Side-chain edits in a minibinder against a cysteine-rich CPCC domain protein

The surface covered by the binder is a patch of short strands and loops, with a few helical residues, on the cysteine-rich CPCC domain-containing protein of Aliiroseovarius crassostreae. It mixes aromatic and aliphatic side chains with glutamates and exposed backbone.

Target sequence: MTEISAWFTNYVRFLDVQDHAGAKKIGDYFLCPCCQLPTLEERATYEICQVCWWEDDGQDEATADQVTGGPNGRHSLTRARENFGLHMHMYDPEAAIDVVHKPSKRRLEMLQYLEDIRSERAQFSLERFRELVEAL

Starting binder, 69 residues: MEWLRKIIENPKYKKIAEAFIKKQGPEISDIYFKQIKRSEKKGPKKLYLWLQVRLTSEKIEELRKLIEN

Predicted complex (target, then binder):
Amino acid sequence: MTEISAWFTNYVRFLDVQDHAGAKKIGDYFLCPCCQLPTLEERATYEICQVCWWEDDGQDEATADQVTGGPNGRHSLTRARENFGLHMHMYDPEAAIDVVHKPSKRRLEMLQYLEDIRSERAQFSLERFRELVEAL
Amino acid sequence: MEWLRKIIENPKYKKIAEAFIKKQGPEISDIYFKQIKRSEKKGPKKLYLWLQVRLTSEKIEELRKLIEN
Repeated sequence: MTEISAWFTNYVRFLDVQDHAGAKKIGDYFLCPCCQLPTLEERATYEICQVCWWEDDGQDEATADQVTGGPNGRHSLTRARENFGLHMHMYDPEAAIDVVHKPSKRRLEMLQYLEDIRSERAQFSLERFRELVEAL
Repeated sequence: MEWLRKIIENPKYKKIAEAFIKKQGPEISDIYFKQIKRSEKKGPKKLYLWLQVRLTSEKIEELRKLIEN
């Protein structure tokens, strides 16, 4: 069991989630299937999530345990969700990827906001979240 | 990464990056093409992110050397 839903308690309570052709949205943005944050302009178009780095190949709950071998490599959606809960990105912590180990100042600011939401020091605001994502 | 802008802005470096990505395999190459097409309509930020997360540290440095040298 991942900790993702538990630590997003404040975020989940905010959700005025709209169904849009069977996909979930907040405002103009679809929720990333890995981190559940509103980071995608479309679903199933190989758009990379700027928070967790999942590339949306269309996997959802029905295919979450499958390793499809596509842009997400050997990570199933289930594994990516577990990694996000632990590390705030889809990758295993030992990944030989520079940005995993050297996050930008802007990324650290965004991650601090998410941590403040998790710890109930802040409330989720779509406007604030999108501002942080756009500054990445 | 200022050097990544050369991939978008200069046909010579765009071709170099495409050849490099093709060597990584057909699946990666097909997805790279999709990211390029997206960047033409939506701007290059997600393409840069894609390169930084889909290539290992070794591969991203190798590509940098091809572009900057």

The binder initially lays its third helix across the target's Glu41, Tyr46 and Glu47, and its fourth across Ile48, Gln50, Trp53 and Glu55. All structures and binding changes described here come from computation, not from experiment. Each design edits the binder and is compared with the incumbent, the best design so far, whose sequence is kept unless a replacement is stated.

1. The first design combines K34F in helix 3 with L49P in helix 4, and predicted binding is far weaker. Binder Lys34 had rested against the target's Tyr46, and Leu49 against its Ile48, Gln50 and Trp53. The variant cannot be placed reliably, so its contacts are unknown. Proline lacks the backbone hydrogen a helix needs and may disrupt helix 4, but the two edits cannot be separated.

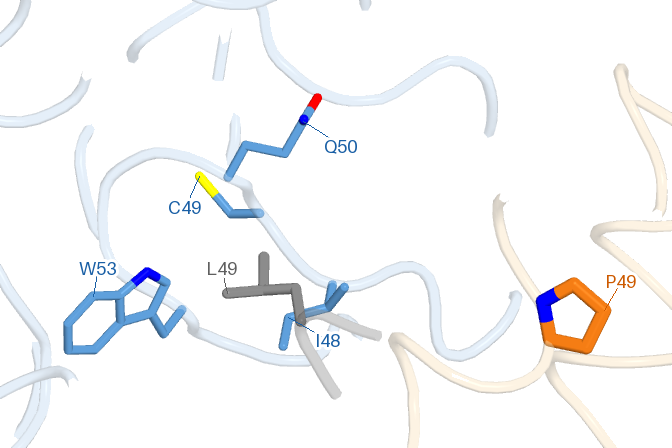
L49P, laid onto the earlier pose, with the old side chain in gray, the new one in orange and target Ile48, Cys49, Gln50 and Trp53 in blue. Throughout, dashed lines are the polar contacts of just the one model drawn; the text counts only contacts that most of the models share.

2. L55A, in the loop after helix 4, is disfavored by the calculation. Leucine only grazes target Ile97, and alanine grazes Ala96 and Ile97, which explains little. Elsewhere, binder Ile31 leaves target Pro71 and binder Arg38 stops packing against target Glu47, suggesting an indirect effect on how the binder sits.

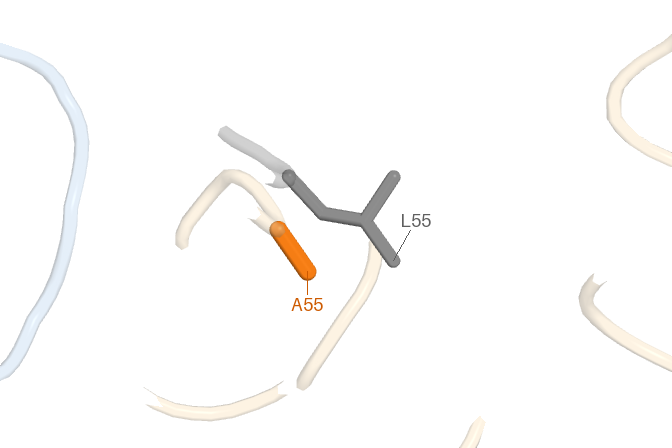
L55A, with no target residue near enough to be drawn.

3. V53K, in helix 4, is predicted to improve binding. Valine lay against the target's Trp53 and Tyr91, with a backbone hydrogen bond to the latter. Lysine stretches along target Ile48, Trp53 and Glu55, and hydrogen-bonds to Asn72, Tyr91 and the Trp53 backbone. The site appears to suit a long hydrocarbon stem with a polar tip. The pose also shifts, costing binder Gln35 its hydrogen bonds. This design becomes the incumbent.

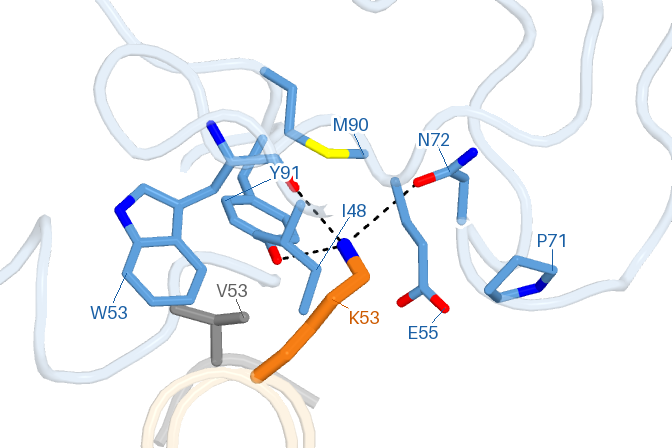
V53K among target Ile48, Trp53, Glu55, Pro71, Asn72, Met90 and Tyr91.

4. With R54F, also in helix 4, predicted binding is much weaker. The incumbent's Arg54 forms a salt bridge with target Glu55, whereas phenylalanine only packs against target Pro71. A nonpolar ring offers the carboxylate no hydrogen bond, which probably accounts for the loss.

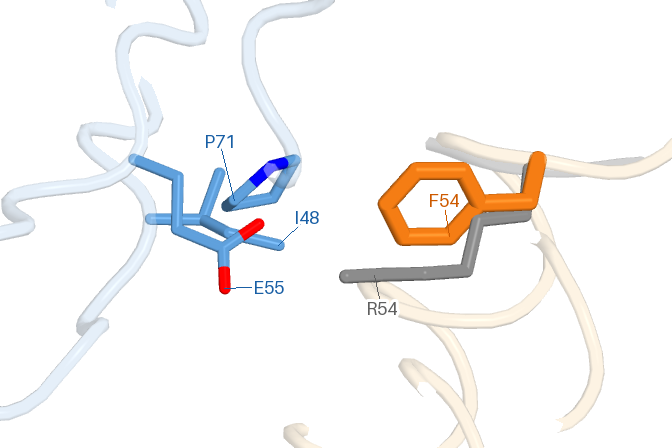
R54F beside target Ile48, Glu55 and Pro71.

5. E27S and K41S together leave predicted binding essentially unchanged. Neither of these helix 3 positions makes a lasting contact with the target before or after, consistent with their lying outside the interface.

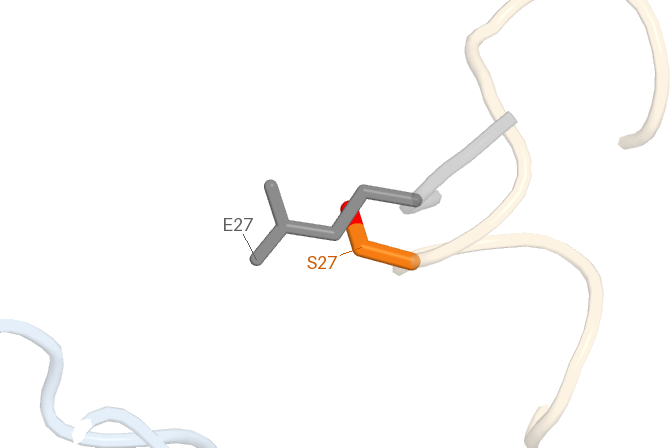
E27S, with no target residue within drawing range.

6. The design carrying R54N underperforms in silico. The salt bridge from binder Arg54 to target Glu55 disappears, and asparagine finds no stable partner. Polarity alone seems insufficient here, since the side chain must also reach the carboxylate.

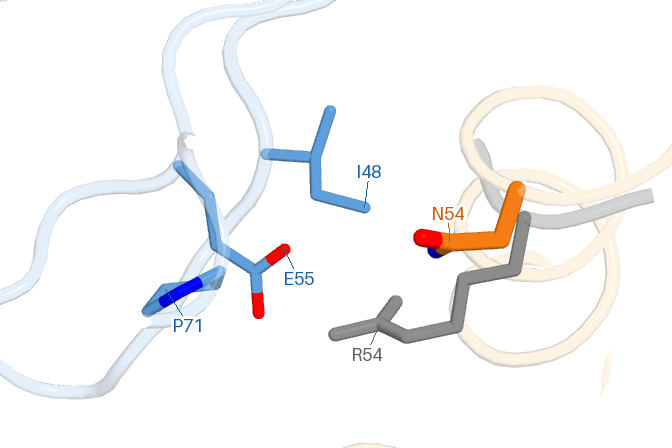
R54N near target Ile48, Glu55 and Pro71.

7. K45I, early in helix 4, is predicted to impair binding severely. Lysine donates a hydrogen bond to the backbone of Leu136, the last residue of the target chain shown. Isoleucine cannot do so and makes no persistent contact, while binder Lys53 also loses its packing on target Trp53. The lysine may therefore tether one edge of the interface and steady the helix's position.

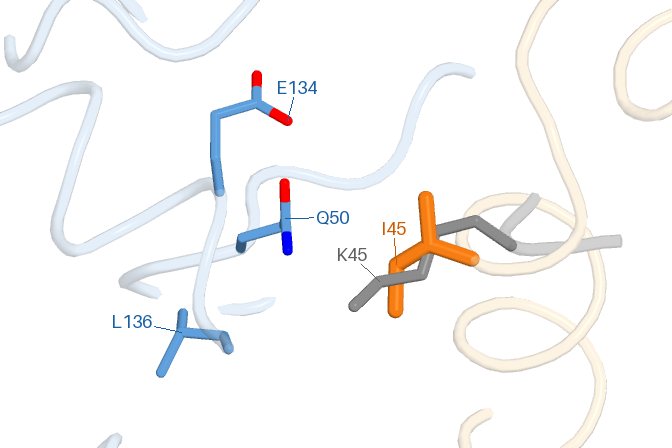
K45I with target Gln50, Glu134 and Leu136.

8. L49M and R54H, both in helix 4, give stronger predicted binding. Binder Leu49 touches target Gln50 and Trp53, and the more flexible methionine reaches Ile48 as well. Histidine replaces arginine's salt bridge to target Glu55 with a hydrogen bond and also packs against Pro71, combining ring contact with a polar link. In helix 3, binder Ile31 and Lys34 settle onto target Tyr46. Neither edit can be credited alone, and both pass into the new incumbent alongside Lys53.

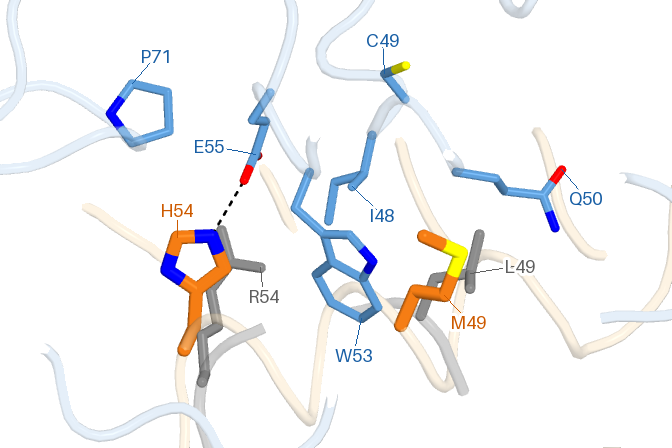
L49M and R54H with target Ile48, Cys49, Gln50, Trp53, Glu55 and Pro71.

9. The helix 4 pair K46L and H54L is strongly disfavored by the calculation. Binder Lys46 had a salt bridge to target Glu47, a hydrogen bond to the Ile48 backbone and packing against Gln50; leucine merely packs on Ile48. At binder position 54, leucine loses both target Glu55 and Pro71. Each edit removes polar bonding, so either or both could be responsible.

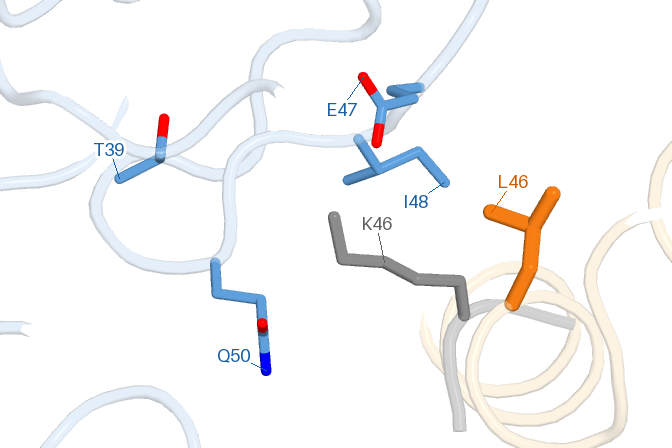
K46L beside target Thr39, Glu47, Ile48 and Gln50.

10. K53V restores the starting residue, and predicted binding is weaker. Valine keeps contact with target Trp53 but gives up lysine's packing on Ile48 and Glu55 and its hydrogen bonds to Asn72, Tyr91 and the Trp53 backbone. Lysine's length and amino group thus appear to matter with Met49 and His54 present too.

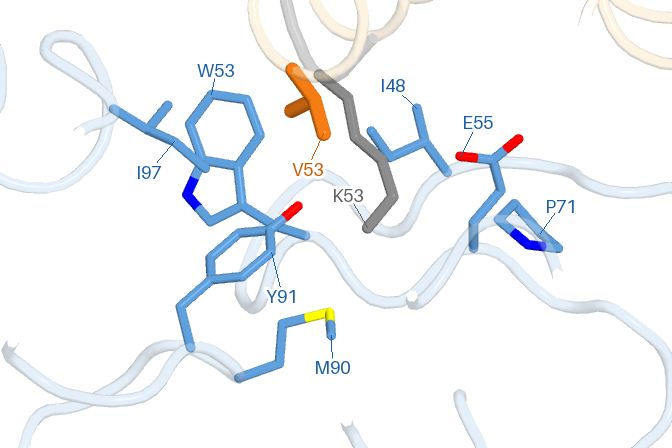
K53V among target Ile48, Trp53, Glu55, Pro71, Met90, Tyr91 and Ile97.

11. Q35K in helix 3, combined with M49R in helix 4, underperforms in silico. Binder Gln35 hydrogen-bonds to the backbone of target Tyr46 in the incumbent, whereas lysine only brushes that residue. Arginine at binder position 49 keeps target Gln50 and Trp53 but loses Ile48, and binder Arg38 releases target Thr45 and Glu47. The cost cannot be assigned to one edit.

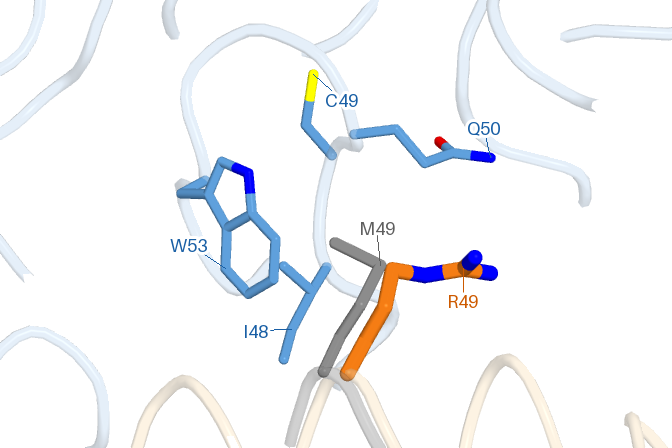
M49R with target Ile48, Cys49, Gln50 and Trp53.

12. W50E, in helix 4, is predicted to impair binding. Binder Trp50 packs against target Ile48 and hydrogen-bonds to Glu55. Glutamate still touches Ile48, but puts a negative charge close to Glu55 in place of a donor. Repulsion is a likely cause, and several helix 3 contacts with target Tyr46 are lost as well.

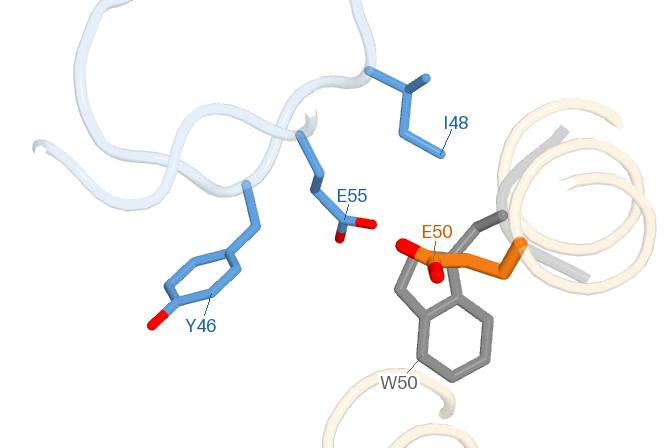
W50E near target Tyr46, Ile48 and Glu55.

13. When M49R is paired with K59Q in helix 5, predicted binding is weaker. Binder position 59 has no regular target contact as lysine or glutamine. Arg49 again misses the target's Ile48, which methionine reaches, making it the likelier cause.

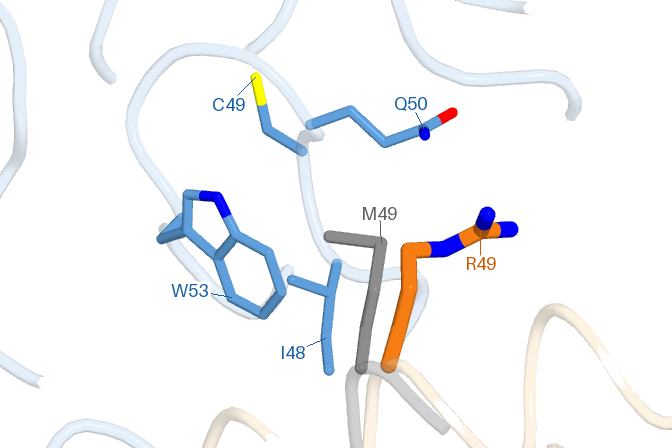
M49R against target Ile48, Cys49, Gln50 and Trp53.

14. E27S with M49R is disfavored by the calculation. Binder position 27 stays clear of the target, while Arg49 keeps target Gln50 and Trp53 without Ile48. Binder Lys46 gains a salt bridge to target Glu41 but loses Ile48 and Gln50. Although M49R is never tested alone, its recurrence with different partners suggests that a charged group fits this largely nonpolar patch poorly.

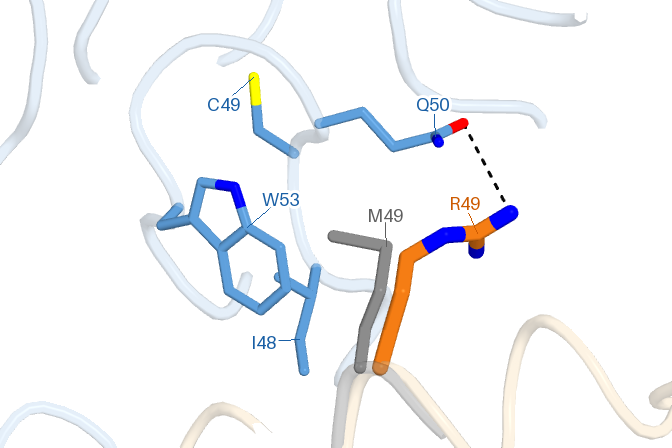
M49R alongside target Ile48, Cys49, Gln50 and Trp53.

15. I31V, in helix 3, makes no appreciable difference to predicted binding. Isoleucine touches target Tyr46 and Pro71, and the shorter valine retains only Tyr46. This position's contact with Pro71 appears dispensable.

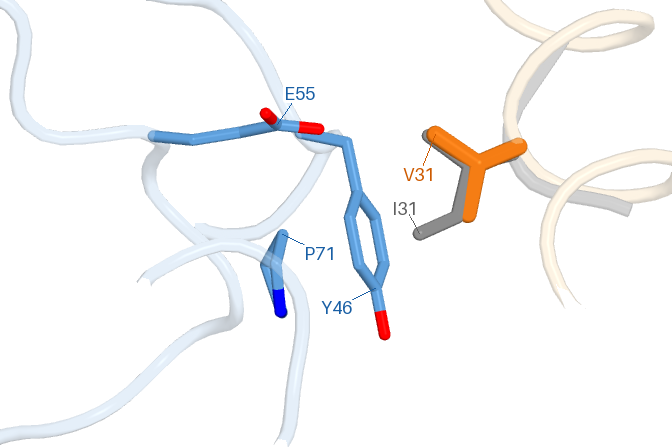
I31V with target Tyr46, Glu55 and Pro71.

16. K34R, also in helix 3, performs on a par with the incumbent in silico. Lysine and arginine both lie against target Tyr46, and their similar aliphatic stems presumably serve equally well on the ring.

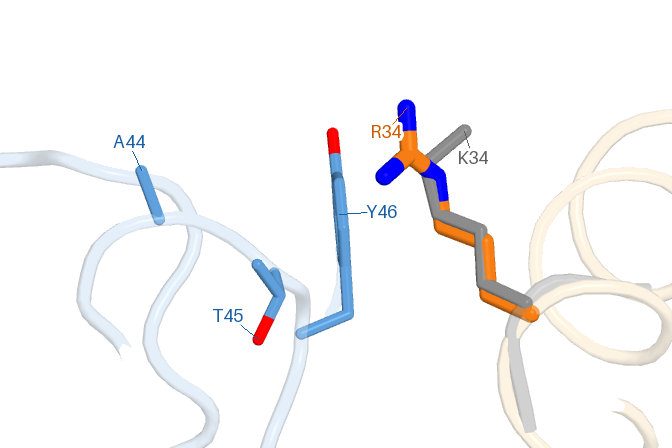
K34R beside target Ala44, Thr45 and Tyr46.

The best design overall is design 8, which carries L49M, V53K and R54H. Its predicted binding is far stronger than that of the starting binder, and its interface is modelled with confidence.

Final sequence: MEWLRKIIENPKYKKIAEAFIKKQGPEISDIYFKQIKRSEKKGPKKLYMWLQKHLTSEKIEELRKLIEN

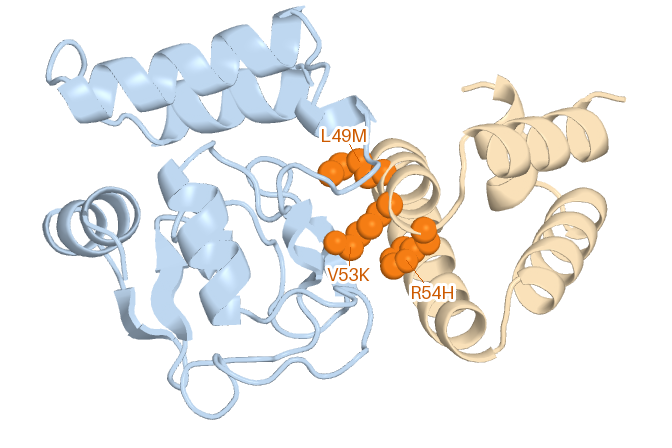
The final complex, with the target in pale blue, the binder in pale orange and side chains that differ from the start as orange spheres.

For this target, the predictions favor an interface carried mainly by helix 4, with side chains that both pack and hydrogen-bond. Binder position 53 is best served by lysine, which crosses the target's Ile48 and Trp53 to reach Asn72 and Tyr91. Positions 50 and 54 call for donors that reach target Glu55: tryptophan at 50, and histidine or arginine at 54. Position 49 suits a nonpolar residue such as methionine against target Ile48, Gln50 and Trp53. Lysine is favored at 45, facing the backbone at the target's chain end, and probably at 46, facing target Glu47.

Helix 3 adds contacts from binder Gln35, Arg38 and Lys42 to the target's stretch from Glu41 to Glu47. It tolerates conservative changes at 31 and 34, over target Tyr46, and serine at 27 and 41. The calculations argue against an acid at binder position 50, nonpolar replacements at 45 or 54, asparagine at 54, valine at 53 and trimming Leu55 to alanine. Proline or arginine at 49 and leucine at 46 also look best avoided, although each is seen only alongside another edit.